Designing an antibody Fv against a Methylobacterium DUF1488 protein

The binder covered a surface of strands and flanking loops on a DUF1488 domain-containing protein from Methylobacterium. All structures and binding outcomes here were computed, not measured.

Target: MPLERYLDGGAHILPADDSLIRFAMTNGQRVIAVEVPVPVLRQQFGGGADLAPLELFARNQAVIEAAASQAYDRTETPNDLLDLGAEDFDTRPASAKL

Starting Fv: VH: EVKLVESEGGLVQPGSSMKFSCTASGFEIDDHALAWVRQVPGKGLEWVANINSKNDNTDYLDSLKSRFIISRDNAKNILYLQMSSLKSEDTATYYCARISDFGLLAYWGQGTTLTVSS VL: DIVMTQSQKFMSTSVGDRVSVTCKASQNRRAFLAWYQQKPGQSPKALIYSLDIRFSGVPDRFTGSGSGTDFTLTINNVQSEDLAYFCQQKSNNRITFGGGTKLEIK

The two are predicted to dock like this:
Amino acid sequence: MPLERYLDGGAHILPADDSLIRFAMTNGQRVIAVEVPVPVLRQQFGGGADLAPLELFARNQAVIEAAASQAYDRTETPNDLLDLGAEDFDTRPASAKL
Amino acid sequence: EVKLVESEGGLVQPGSSMKFSCTASGFEIDDHALAWVRQVPGKGLEWVANINSKNDNTDYLDSLKSRFIISRDNAKNILYLQMSSLKSEDTATYYCARISDFGLLAYWGQGTTLTVSS
Amino acid sequence: DIVMTQSQKFMSTSVGDRVSVTCKASQNRRAFLAWYQQKPGQSPKALIYSLDIRFSGVPDRFTGSGSGTDFTLTINNVQSEDLAYFCQQKSNNRITFGGGTKLEIK
């Protein structure tokens, strides 16, 4: 089951780590906490140092959620916690190799 | 203002049935997951049941699922707990609560007391 | 089910102290870990959720922390009231609480 937006799970910057955002998604049975580093978002989407991290997230929320759903499909999600990295935004098909 | 108010408690005999209601205001209950939690006087908190916002899936403490039914009436904005075959062990204060971000019970009713005694 | 253990049922402290309430989970639940305060005769009140995020209106003298299976609620400037603190987790629509820790104020 693909992950979808969890209506009650808004994004938060972690208090001890200003460089990490946590939000929630669901497949209807599980609620998954998704964490993504702000530097990863800046690398993928730009926005410059002046753009607040939660605004950078909000502008790109659908793409970030799609990446989370695809990462969830590829891996086990132990402890209902999914850590996104830069590689989770690489959507090239495996057949696109030489 | 988010508010949850449980119906009046009572004293019942073992083997009886009882139904609690929880009237919500300040939000629509069909948009939220909801729970019942109970507490024996002087003891800790024990989760009883919850009901999900979208598919109305329910889950229960295993020892209670044959006797307790959680339900809701979205038009009236009321959550229910139907309890049957009551035992002395069911004596507790019962709270309704709204489940929020990451499993937090963000808003609680004032609680209502059930006493099951012969 | 995931077991939540608060090994200290009672802790003695004084007004103005810094105190740490601990909670251990049988599995890593940091993203779904919450803390509650309960005054005698009242319903519980949310303090901390998702390990370390303060609920709306909660003063910053309450801090959540931890990693893996070991979690701590730190209370700075303890107030002059008998209060109980409970940890809680949610997993697969199932909720479990720690047994509670009561502060006894000298």
């Amino acid at each position: 089951m693909p992950l979808e937006r969890y209506l009650d799970g808004g994004a938060h910057i972690l208090p001890a780590d200003d460089s990490l955002i946590r939000f929630a998604m669901t497949n209807g049975q599980r609620v998954i906490a998704v964490e993504v580093p702000v530097p990863v978002l800046r690398q993928q989407f730009g926005g410059g140092a002046d753009l607040a991290p939660l605004e950078l997230f909000a502008r790109n929320q659908a793409v970030i959620e799609a990446a989370a759903s695809q990462a969830y499909d590829r891996t086990e999600t132990p402890n209902d916690l999914l850590d996104l990295g830069a590689e989770d935004f690489d959507t090239r098909p495996a057949s696109a190799k030489l | 203002e988010v508010k949850l108010v449980e119906s009046e408690g009572g004293l019942v005999q073992p083997g009886s049935s009882m139904k609690f209601s929880c009237t919500a205001s300040g939000f629509e209950i069909d948009d939220h997951a909801l729970a019942w939690v109970r507490q024996v006087p002087g003891k800790g908190l024990e989760w009883v049941a919850n009901i999900n916002s979208k598919n109305d899936n329910t889950d229960y403490l295993d020892s209670l699922k044959s006797r307790f039914i959680i339900s809701r009436d979205n038009a009236k904005n009321i959550l229910y707990l139907q309890m049957s075959s009551l035992k002395s062990e069911d004596t507790a204060t019962y709270y309704c609560a709204r489940i929020s971000d990451f499993g937090l019970l963000a808003y609680w009713g004032q609680g209502t007391t059930l006493t099951v005694s012969s | 089910d995931i077991v939540m253990t608060q090994s200290q049922k009672f802790m003695s402290t004084s007004v103005g102290d810094r105190v740490s309430v601990t909670c251990k989970a049988s599995q890593n639940r940091r993203a779904f870990l919450a803390w509650y305060q309960q005054k005698p005769g009242q319903s519980p009140k949310a303090l901390i959720y998702s390990l370390d995020i303060r609920f709306s209106g909660v003063p910053d003298r309450f801090t959540g922390s931890g990693s893996g299976t070991d979690f701590t609620l730190t209370i700075n400037n303890v107030q002059s009231e008998d209060l109980a603190y409970f940890c809680q987790q949610k997993s697969n629509n199932r909720i479990t609480f720690g047994g509670g820790t009561k502060l006894e104020i000298k």

Numbering runs sequentially along each chain. Binder residues are marked heavy or light, and unmarked residues are the target's. At the start, heavy F102 and light F32 lay against the strands around A33, surrounded by polar contacts with H12, R22, E35 and D80. Each candidate was made from, and compared with, the best design so far, called the parent.

Heavy I99K with light D52S and S91Y ranked far lower than the starting design. Light D52 had rested against P15, while heavy I99 grazed D8 and light S91 grazed D80. The candidate could not be docked reliably, and those modest contacts did not explain why.

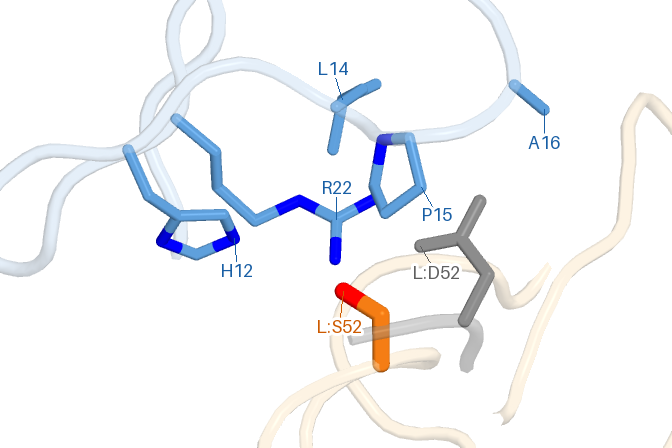
Light D52S near target P15 and R22, with the old side chain gray, the new one orange and target residues blue. Only one of the repeated predictions is pictured each time, with dashes for its possible hydrogen bonds; the text counts only contacts that most of the models share.

Heavy L34M with light F32Y and S91Y gave a large predicted loss and no dependable binding mode. Heavy L34 had no steady contact, but light F32, in CDR-L1, had lain against V31, I32, A33 and D80. Adding a hydroxyl to that ring may have disturbed its fit, though the other swaps could have contributed.

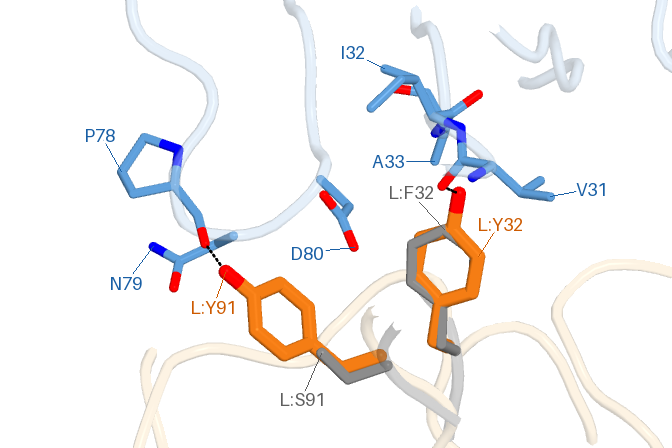
Light F32Y and S91Y near target V31, A33 and D80.

Heavy D101L with light A31D and F32M was predicted to impair binding severely. The swaps removed heavy D101's hydrogen bond to H12, replaced the light F32 ring with a flexible chain, and put a charge where light A31 had brushed R22, A33 and L81. No clear pose emerged to separate their effects.

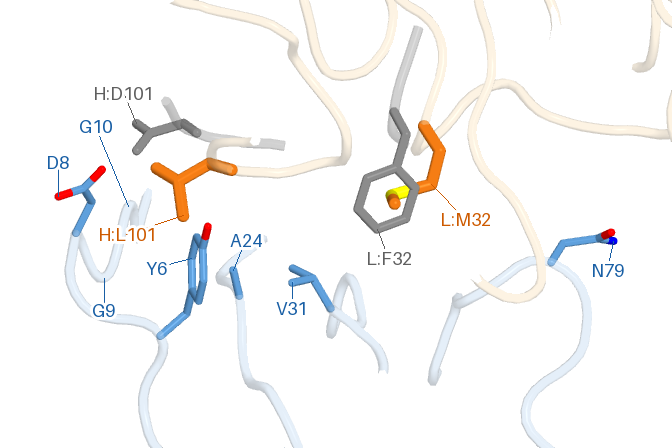
Heavy D101L and light F32M near target Y6, D8 and V31.

Heavy D31T with light N28T and R30G scored far below the parent. Heavy D31 had only skimmed D8, and light N28 had leaned on N79. Light R30, although close to the like-charged R22, had formed a salt bridge with E35. Losing it plausibly helped leave the complex unsettled.

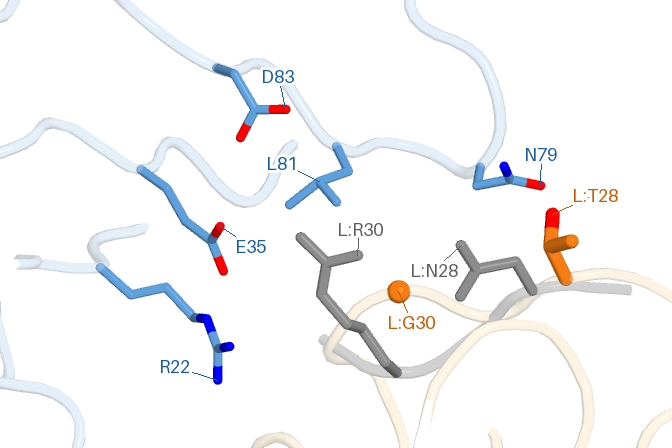
Light R30G and N28T, overlaid on the parent's pose, near target R22, E35 and N79.

Heavy D101N and F102D with light N92L were predicted to destabilize the complex greatly. Heavy F102, in CDR-H3, had covered R22, F23, A24 and A33, a largely nonpolar seat probably ill suited to aspartate. Heavy D101 also lost its charge beside H12, while light N92 had been marginal. The binder's placement became uncertain.

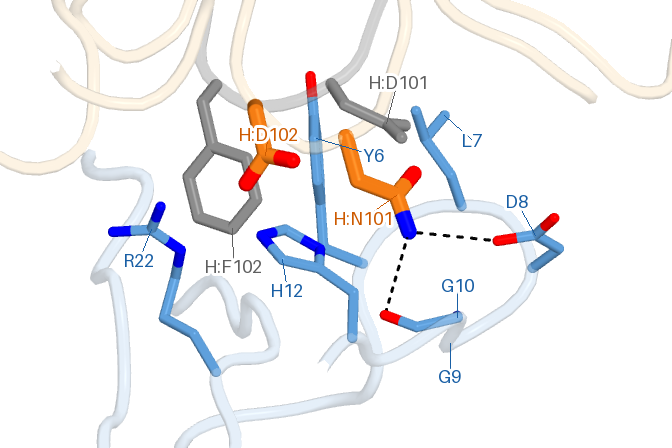
Heavy D101N and F102D near target D8, H12 and R22.

Light R29K, Y49S and I53M brought a steep predicted loss, with no reliable pose. Light R29 had bonded to the N79 backbone and paired with D80. Light Y49, a framework residue, had hydrogen-bonded to H12 and flanked it together with light I53. Serine was probably too small to replace that ring.

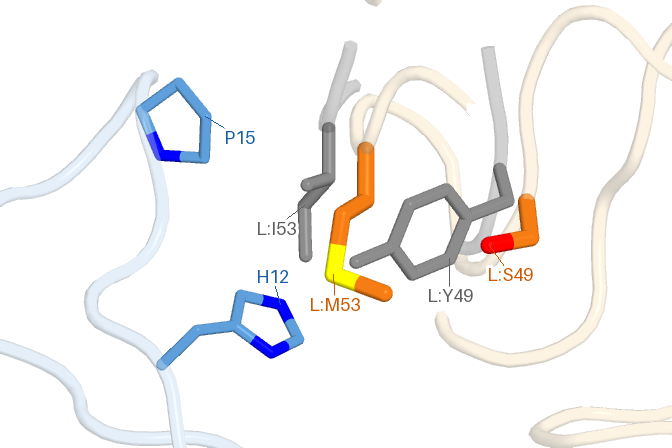
Light I53M and Y49S near target H12 and P15.

Light N28R, R29S and R30Y ranked far lower. This stretch of CDR-L1 had touched N79 and supplied salt bridges to D80 and E35. No convincing pose was found, suggesting that a relocated arginine could not stand in for the original pair.

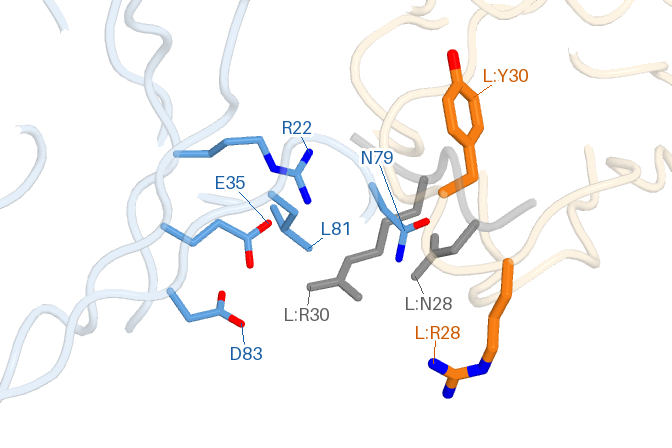
Light R30Y and N28R, overlaid on the parent's pose, near target E35 and N79.

Heavy E28T, S53L and D101A gave a predicted gain, and this candidate became the parent. Heavy positions 28 and 53 had no steady contact before or after. Heavy A101 gave up the hydrogen bond to H12 and nestled against Y6 and D8, while heavy F102 gained contact with H12 and light A31 with R22. A small, neutral residue may suit the space beside acidic D8, given that leucine and asparagine had appeared in losing candidates, but no swap was tested alone.

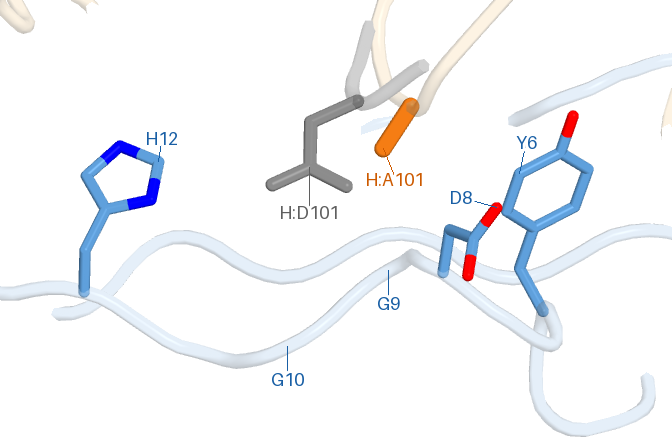
Heavy D101A near target Y6, D8 and H12.

Heavy D56N and N57G with light F32Y scored below the new parent. Light Y32 hydrogen-bonded to the backbone of V31, A33 and D80 but no longer packed against V31 and I32. In CDR-H2, heavy N56 just reached G28, heavy G57 made no steady contact, and heavy K54 lost a salt bridge with E4. The new hydrogen bonds apparently did not repay what was lost.

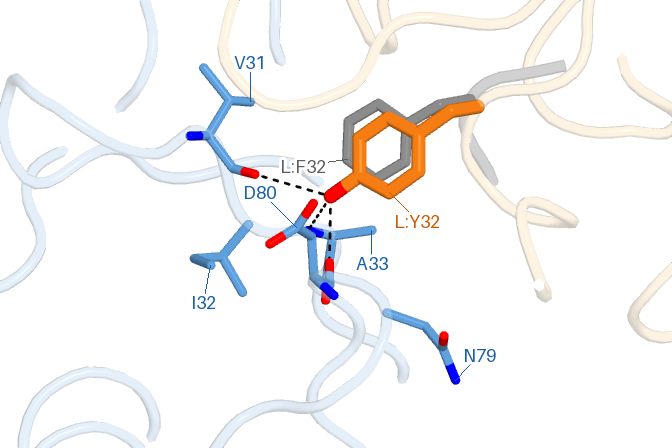
Light F32Y near target V31, A33 and D80.

Heavy D31E with light F32A and S91D was predicted to impair binding sharply. None of the new residues held a steady contact, whereas light F32 had spanned V31 through A33. Light R29 also lost its bond to N79, and light A31 its contact with R22. Removing the ring probably left a gap, and an aspartate near D80 may have added repulsion.

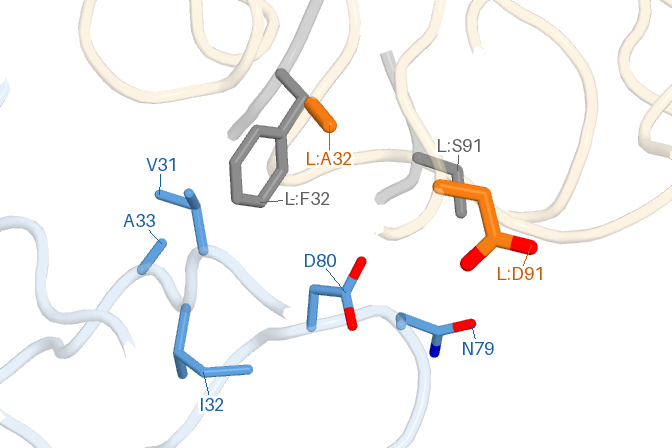
Light F32A and S91D near target A33, N79 and D80.

Heavy A101V and F102L with light F32M ranked far lower and yielded no trustworthy pose. Both phenylalanines on the strands were replaced, and the alanine beside Y6 and D8 grew. Greasy character alone seemed insufficient, perhaps because this surface needed flat rings.

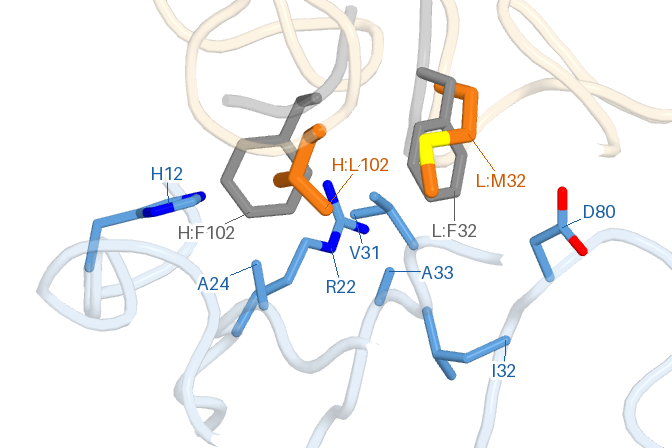
Heavy F102L and light F32M near target R22, A24 and A33.

Light R30E, S50Y and L51I produced a large predicted loss, leaving the docking unresolved. Light L51 had no steady contact. The charge reversal likely set glutamate against E35, and tyrosine may have crowded the spot where light S50, in CDR-L2, had hydrogen-bonded to R22.

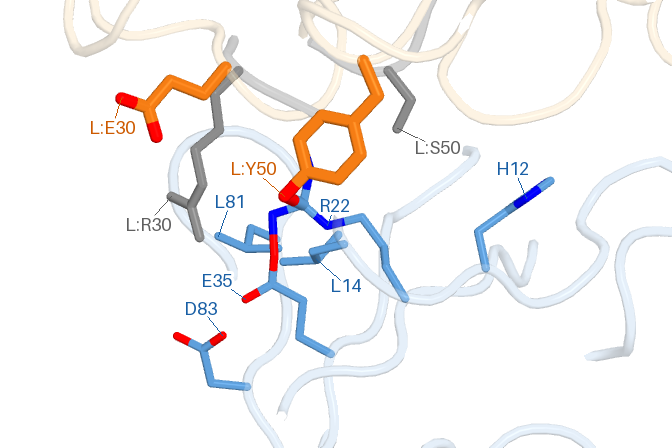
Light S50Y and R30E near target R22 and E35.

Heavy K54M and F102Y with light N28R scored far below the parent. Methionine could not keep heavy K54's salt bridge with E4, light N28 had touched N79, and heavy F102's seat may have had no room for a hydroxyl. Without a credible pose, the cause stayed open.

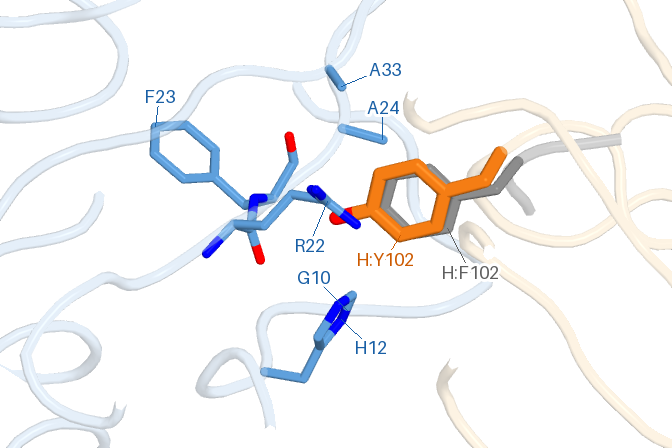
Heavy F102Y near target H12, R22 and A24.

Light L51A, D52S and S91Y were predicted to stabilize the complex greatly, and this candidate became the parent. Light A51 still made no steady contact, light S52 stayed against P15, and light Y91, in CDR-L3, packed against N79. The pose shifted: heavy D31 and H32 gained hydrogen bonds to Y6, and heavy H32 settled against D8. Heavy K54's salt bridge with E4 disappeared, as did the contacts of light N28 and R29 with N79. The gain may have come from this overall reseating. Light D52S and S91Y had lost earlier alongside heavy I99K, on a different parent, so their value apparently depended on context.

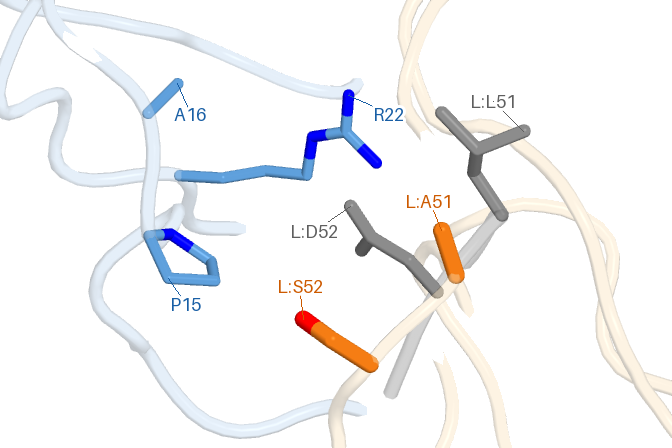
Light D52S and L51A near target P15 and R22.

Heavy I99F with light F32Q and S50P was predicted to impair binding drastically, and no firm pose remained. Heavy I99 had lightly touched Y6 and D8. Glutamine probably could not replace light F32's ring against R22, A33 and L81, and proline lacked the hydrogen-bond donors of light S50, which had engaged H12 and R22.

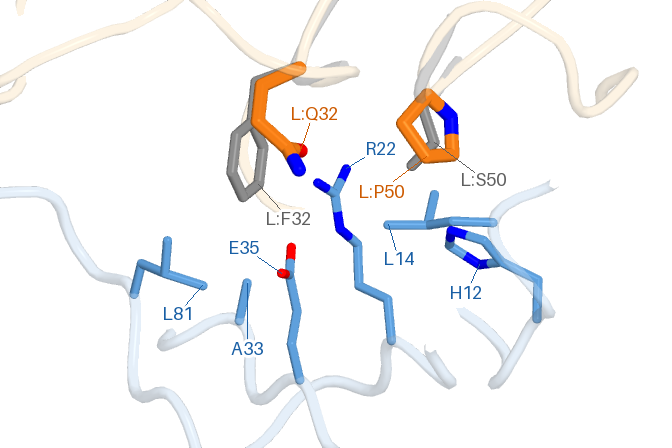
Light F32Q and S50P, overlaid on the parent's pose, near target H12, R22 and A33.

The best design carried heavy E28T, S53L and D101A with light L51A, D52S and S91Y. It ranked far higher than the start, with a confidently predicted interface.

Final Fv: VH: EVKLVESEGGLVQPGSSMKFSCTASGFTIDDHALAWVRQVPGKGLEWVANINLKNDNTDYLDSLKSRFIISRDNAKNILYLQMSSLKSEDTATYYCARISAFGLLAYWGQGTTLTVSS VL: DIVMTQSQKFMSTSVGDRVSVTCKASQNRRAFLAWYQQKPGQSPKALIYSASIRFSGVPDRFTGSGSGTDFTLTINNVQSEDLAYFCQQKYNNRITFGGGTKLEIK

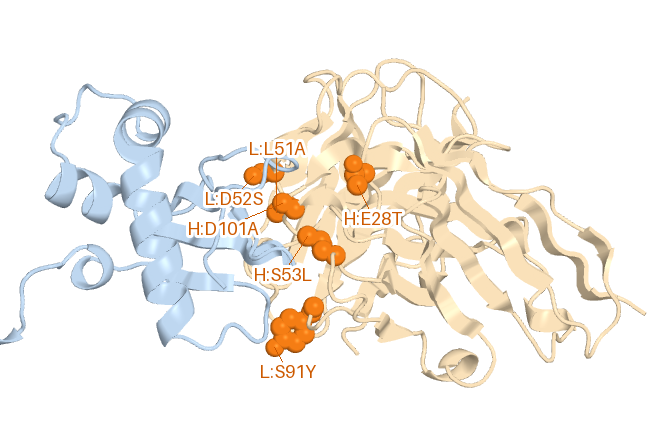
The final complex, with the target pale blue, the binder pale orange and the changed side chains as orange spheres.

The predictions favored phenylalanine at heavy 102 and light 32, covering the strands around R22 and A33. Around that core they favored arginine at light 30 for E35 and D83, serine at light 50 for H12 and R22, and light Y49 and I53 against H12. On the loop bearing Y6 and D8, the best design had a small alanine at heavy 101, hydrogen bonds from heavy H32 and S100, and a salt bridge from heavy R98. Heavy L53 covered G28, Q29 and V31, light Y91 met N79, and light K90 paired with D80.

The predictions argued against replacing either phenylalanine, even with tyrosine, as well as against bulk at heavy 101, removing light R30 or S50, and placing acids near E35 or D80. Because swaps always came in groups, these preferences remain inferences.